Substitutions in a minibinder against an SDR family oxidoreductase

The target is an SDR family NAD(P)-dependent oxidoreductase from Pseudomonadota.

Target sequence: MTMTYDFSGQVALVTGSASGMGLAAARAFANAGASVALADIRADVLDAATQELAAAGHRVIGLAGDISDEAYVKSLVEQTVKTFGRLDAAFNNAGIQTPAVETADVSSEVFDHINAINLRGVWLCMKYELRMK

Starting binder, 67 residues: MEEKVLQAFRLIYEIKKEYGAPNAPGTLIINLEDGKKVVIPFGNLKLKSLDELTEKVKEEIEKELKQ

Folding the sequences together gives this model.
Amino acid sequence: MTMTYDFSGQVALVTGSASGMGLAAARAFANAGASVALADIRADVLDAATQELAAAGHRVIGLAGDISDEAYVKSLVEQTVKTFGRLDAAFNNAGIQTPAVETADVSSEVFDHINAINLRGVWLCMKYELRMK
Amino acid sequence: MEEKVLQAFRLIYEIKKEYGAPNAPGTLIINLEDGKKVVIPFGNLKLKSLDELTEKVKEEIEKELKQ
């Protein structure tokens, strides 16, 4: 991606950012001059992604955790602001795919896990991002 | 201010387009300088081009600024 964007002095938070579109978004924000907080449940993958961006000279932190955990989400937003002084953009990208099975074959445990991430987790991210001053 | 919201939106849209998923779900929240917030839910934008999406974002920004 060419450098057509300018986020100098801005702070971005991207969930689900250890790989894929989330990492691409985190990298694009960083290339545009933003400080970036990366969040992902996969601690080792996140650490590697965070170190890659830091080695390129970007201002980044990685905060591993599960967005279905309210304490983690609160801390994620708070630590982002504590570290960088502000939060200007939040891209809530984290989620898990629904299984490719018939509806009647989805176990209660799988259904609850999907909703804990894709519903509760997304709501928690919005809650704390919108409450932030 | 409008420019930063549009830039963030375009940045994410172009990434989704590169991944072949221009309508993939996700929510972008932008804090404006006056304390207002713009919330853009990507998965509900059934538009086929960056131009159409850009105009929708401009409409949402104008709506927020009139409040």

All structures and binding effects here are computational predictions, and none is an experimental measurement.

The first mutant combines Y19Q and K37M. Y19, on the binder's first helix, lies against target G20, M21 and A24 and hydrogen bonds to the G20 backbone. K37, on its second strand, touches target L130 and bonds to the M132 backbone. Predicted binding is about unchanged, so the starting design remains the baseline. Q19 reaches only target M21 and M37 moves to W123, suggesting that neither backbone bond is essential.

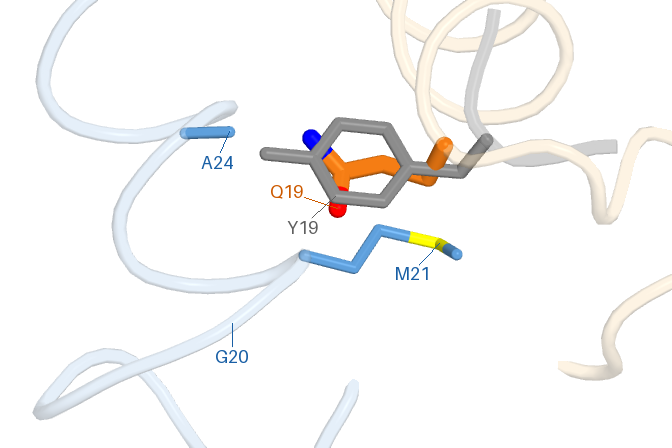
Y19Q beside target G20, M21 and A24, with the old side chain gray, the new one orange and target residues blue. The close-ups each come from a single predicted structure, whose polar contacts are dashed; the text goes by what most predictions agree on, which may be fewer bonds.

Next come I12R and E33I. The binder's helical I12 rests on target F29 and F91, and loop residue E33 forms a salt bridge with target R86. Computed binding goes down sharply, leaving no reliable pose. Forcing a charge between aromatic rings is a plausible cause, though E33I may contribute.

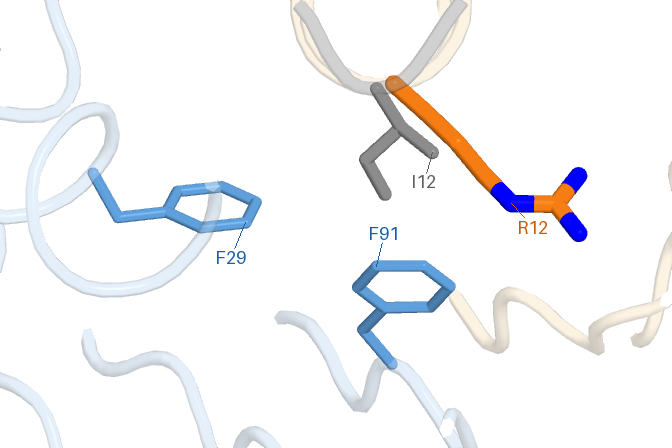
I12R with target F29 and F91.

I12L and I15V alter the binder's first helix, where I12 meets target F29 and F91 and I15 covers M21, A24 and A25. The pair is predicted to be harmless but no improvement, and is not kept. L12 retains both rings while V15 loses M21, so this greasy surface seems to tolerate modest changes of shape.

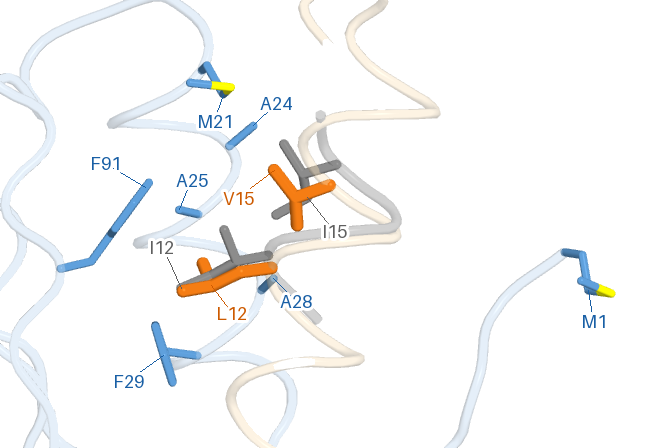
I15V and I12L with target M21, A24, A25, F29 and F91.

A8I and Y19L replace binder A8, which sits against target F7 and F29, and Y19, which covers G20, M21 and A24. This mutant is predicted to bind more weakly. I8 adds target A89, but L19 holds only M21, and binder Q7 loses its bond to target D6. Glutamine shrank the footprint at 19 equally without a net penalty, so that alone is an incomplete explanation.

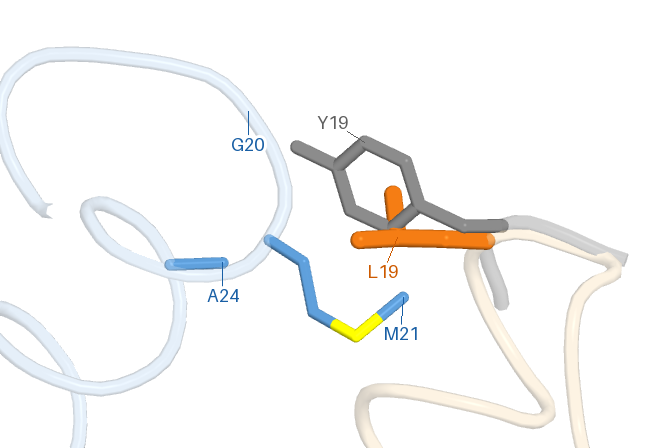
Y19L with target G20, M21 and A24.

With Q7E and K37N, the residues replaced are binder Q7, which touches target Y5 and F7 and bonds to the D6 backbone, and K37, which contacts L130 and M132. Computed binding hardly moves, and the baseline stays. E7 keeps only target Y5 and N37 only L130, so the lost hydrogen bonds appear dispensable here.

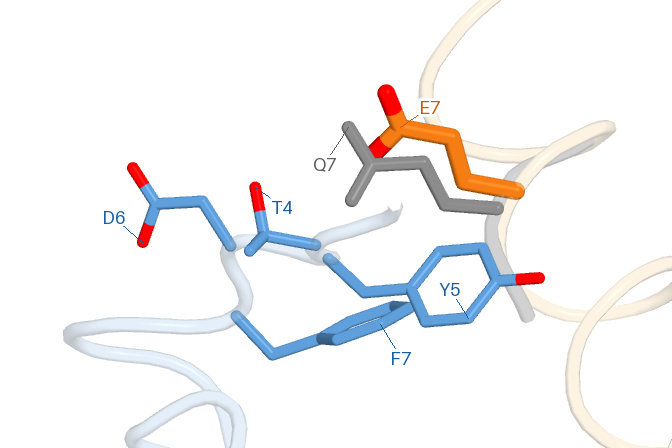
Q7E with target Y5, D6 and F7.

Another mutant carries A8E, R10S, L28Y and E33K. Binder A8 faces target F7 and F29, R10 grazes Y5, first-strand L28 leans on F91, and E33 pairs with R86. The result is a large predicted loss, with no trustworthy placement of the binder. A carboxylate against phenylalanines and a lysine near R86 both look unfavorable, but no substitution is isolated.

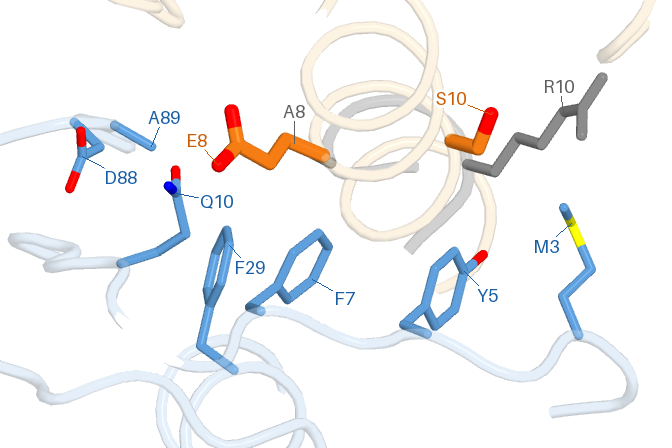
A8E and R10S with target Y5, F7 and F29.

G26S and N31K sit on the binder's first strand. G26 only brushes target F91 and N92, while N31 pairs backbone to backbone with D88 and also bonds to the L87 backbone. Together they are predicted to boost binding, and this becomes the baseline. S26 settles against target F91, and K31 keeps the D88 pairing while reaching the K133 backbone. Better packing or lysine's longer reach could be responsible.

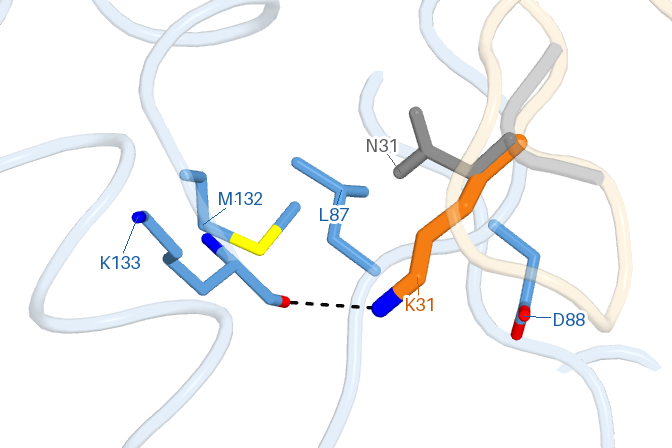
N31K with target L87, D88 and K133.

K4R, Q7I, L11V and Y19S all fall on the binder's first helix. K4 and Q7 bond to the target D6 backbone and touch F7, L11 contacts Y5, A28 and F29, and Y19 covers G20, M21 and A24. They are predicted to diminish binding greatly, and no dependable pose emerges. Shortening 11 and 19 probably removes packing, and beta-branched residues at 7 and 11 may also weaken the helix.

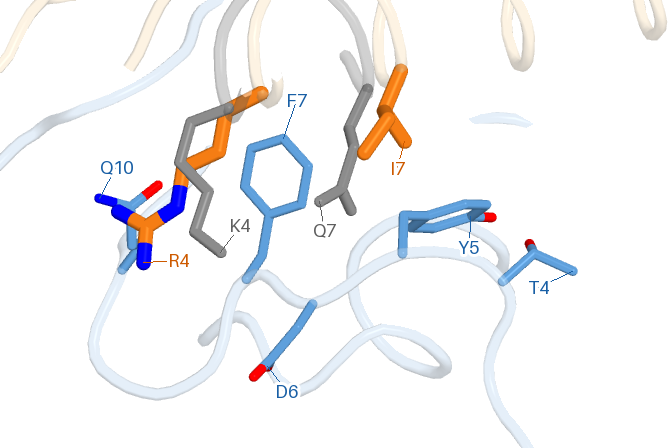
Q7I and K4R with target Y5, D6 and F7.

K4R appears again with R10H, L11M and Y19F. Binder K4 contacts target D6 and F7, R10 skims M3 and Y5, L11 meets Y5, A28 and F29, and Y19 lies over G20, M21 and A24. Computed binding goes up, and all four enter the baseline. R4 adds target Q10, H10 rests on M3, M11 adds F7, and F19 preserves the ring's contacts. The gain plausibly reflects fuller packing, with flexible methionine fitting among the aromatics, but the credit belongs to the group.

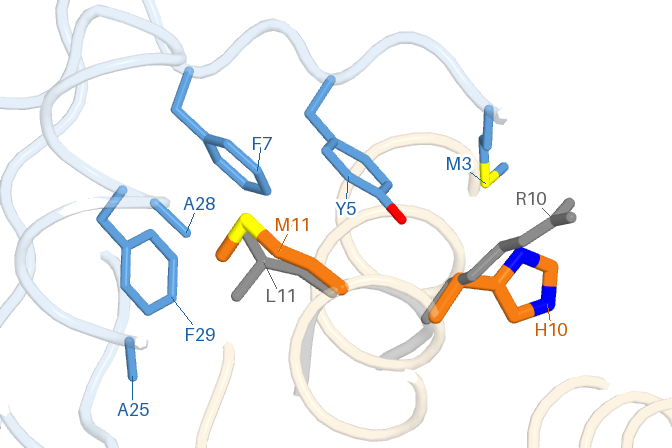
L11M and R10H with target M3, Y5, F7, A28 and F29.

Now take I12A, F19M, I29M and K31R. Binder I12 touches target F91, and F19 covers G20, M21 and A24. On the strand, I29 pairs with target A90 and touches M126 and L130, while K31 bonds to L87, D88 and K133. This combination is predicted to be very harmful. A12 scarcely reaches F91, M19 loses A24, M29 shifts toward L87, and R31 sits near the like-charged R86. Thinner packing and repulsion may both contribute.

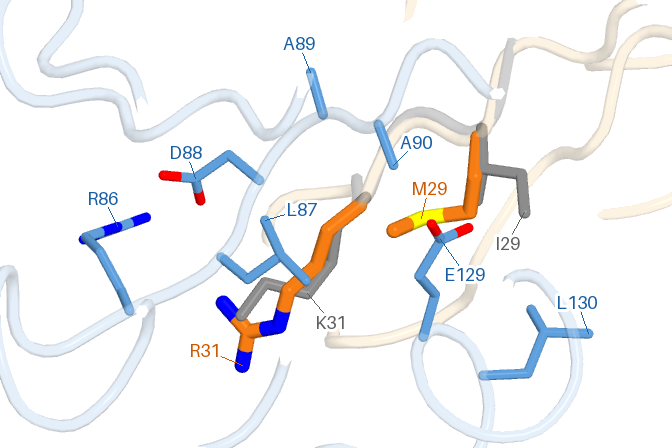
I29M and K31R with target R86, L87, D88, A90 and L130.

T27S and I29V change binder residues whose backbones pair with target N92 and A90, respectively. Both side chains touch target M126, and I29 also touches L130. The mutant is predicted to bind more tightly and becomes the baseline. Both pairings survive and S27 gains a further hydrogen bond to N92, though the contacts with M126 and L130 go. Smaller side chains may let the strands pair more comfortably.

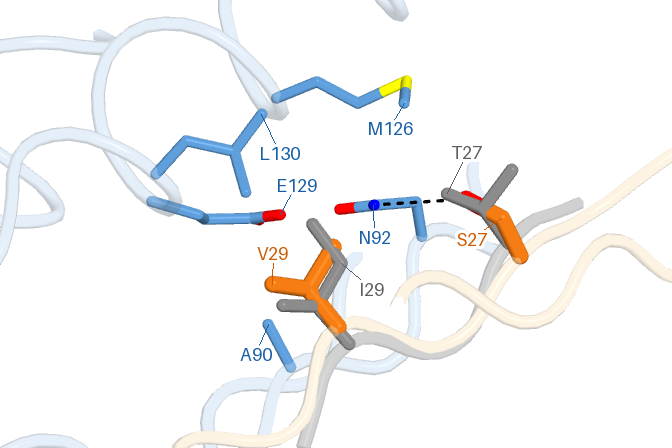
I29V and T27S with target A90, N92, M126 and L130.

Q7V and K31R replace binder Q7, which contacts target Y5, D6 and F7, and K31, which bonds to D88 and K133. Computed binding goes down steeply. V7 adds target M3 but drops the D6 bond, and R31 loses K133 and again approaches R86. Since glutamate at 7 gave up the D6 bond without net harm, arginine is the likelier culprit, although valine's poor helix propensity could matter.

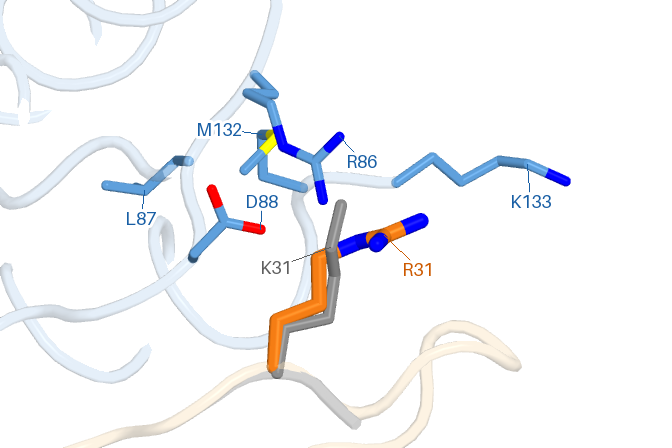
K31R with target R86, D88 and K133.

Consider Q7M, K16E, V29N and I30K. Binder Q7 contacts target Y5, D6 and F7, and helical K16 lies on M21 and F91. In the strand, V29 pairs with target A90 and I30 touches A89. A large predicted loss follows. M7 and E16 keep their packing, but neither N29 nor K30 holds a lasting target contact. That points to disrupted strand pairing, as asparagine suits sheets poorly and lysine puts a charge on a nonpolar site.

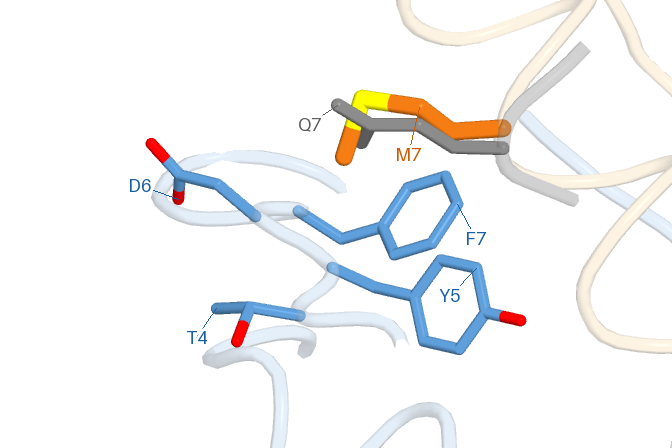
Q7M with target Y5, D6 and F7.

Q7K and A8I alter neighbors on the binder helix that both touch target F7, with Q7 also contacting Y5 and D6. There is no appreciable predicted change, and the baseline holds. I8 adds target F29, while K7 and binder R4 lack the D6 bonds, so the effects may cancel. Evidently isoleucine can fit at 8 in this background.

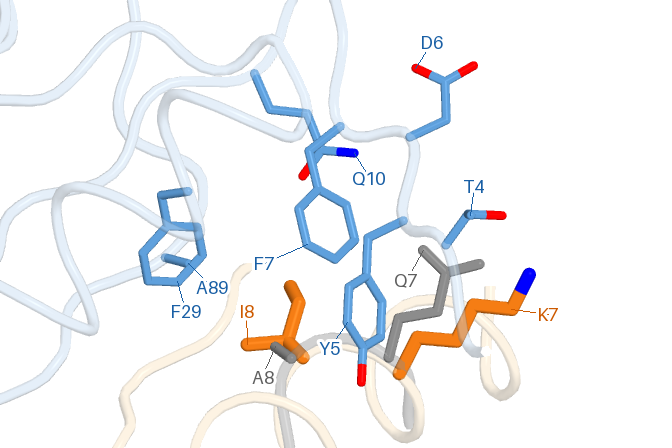
Q7K and A8I with target Y5, D6, F7 and F29.

A24S changes a binder loop and T54L its second helix, and neither original residue has a persistent target contact. The pair is predicted to diminish binding. S24 just grazes target M21, L54 stays clear, and binder P22 loses M21. A shifted loop is possible, but the contacts explain little.

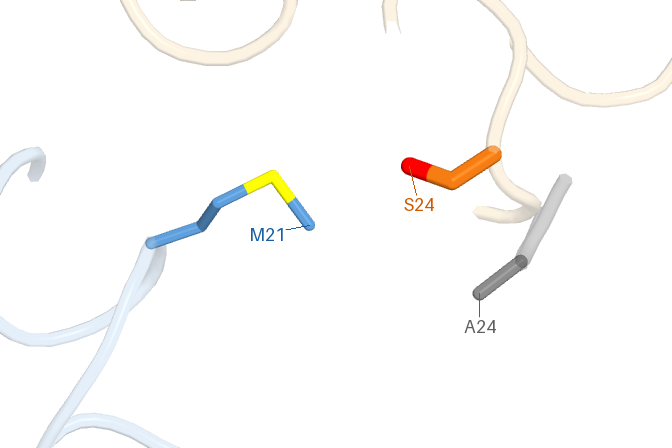
Binder A24S with target M21.

R4F and F19Q sit at opposite ends of the binder's first helix. R4 bonds to target D6 and touches F7 and Q10, while F19 covers G20, M21 and A24. This mutant is predicted to bind far more weakly. F4 adds target D88 and A89 but loses the bond, Q19 keeps only M21, and binder I15 and K16 lose packing too. Glutamine at 19 was tolerated earlier, so R4F or the changed background may be important.

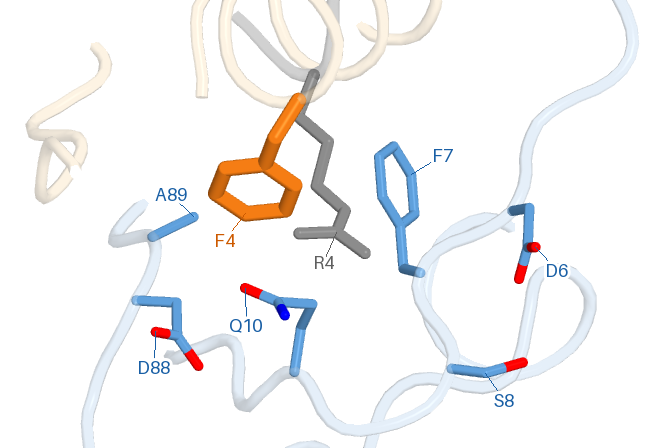
R4F with target D6, F7, Q10, D88 and A89.

A24S is also paired with D51E, on the binder's second helix. Neither original residue steadily touches the target. The outcome is a predicted loss. E51 stays away and S24 brushes target M21, which binder A21 now contacts in place of P22. The repeat casts suspicion on A24S, though it is never tested alone.

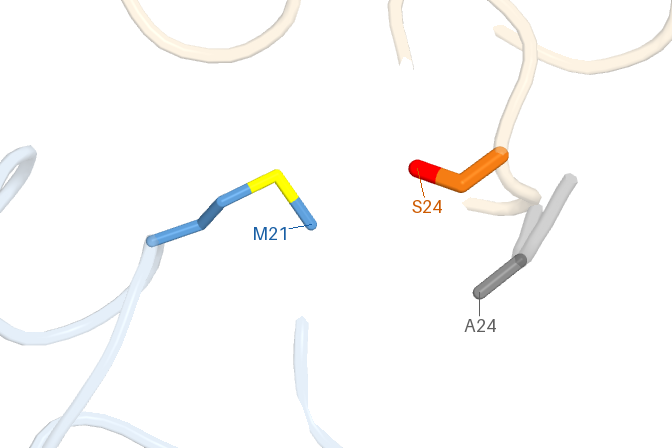
Binder A24S beside target M21.

The best design overall is the baseline carrying K4R, R10H, L11M, Y19F, G26S, T27S, I29V and N31K. It is predicted to bind far more tightly than the start, with a confidently modelled interface.

Final sequence: MEERVLQAFHMIYEIKKEFGAPNAPSSLVIKLEDGKKVVIPFGNLKLKSLDELTEKVKEEIEKELKQ

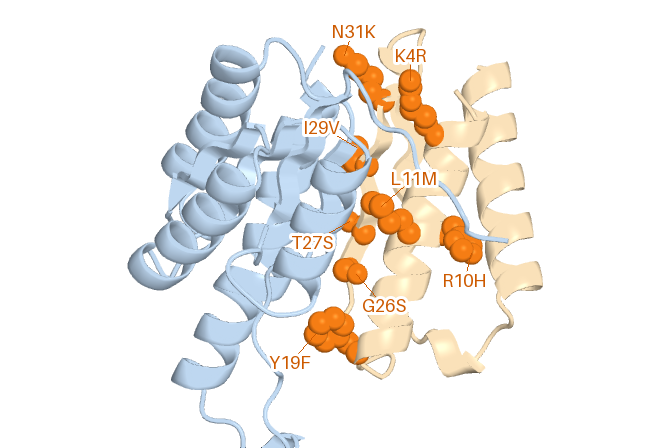
The final complex, with the target pale blue, the binder pale orange and side chains that differ from the start as orange spheres.

Against this target, the predictions favor a helix that covers the hydrophobic surface formed by target Y5, F7, M21, A24, A25, A28, F29 and F91. That means methionine at binder position 11, isoleucine or leucine at 12, isoleucine or valine at 15, a nonpolar residue at 8 and preferably an aromatic ring at 19. Arginine at 4 and histidine at 10 suit the target's N-terminal stretch, while 7 accepts several long polar side chains.

They also favor a binder strand paired with target D88, A90 and N92, with serines at 26 and 27, nonpolar residues at 28 through 30 (valine at 29) and lysine at 31. The changes to avoid, all inferred from combined substitutions, are charges at binder 8, 12 or 30, markedly smaller side chains at 11 or 12, asparagine at 29, arginine at 31 near target R86, and serine at loop position 24.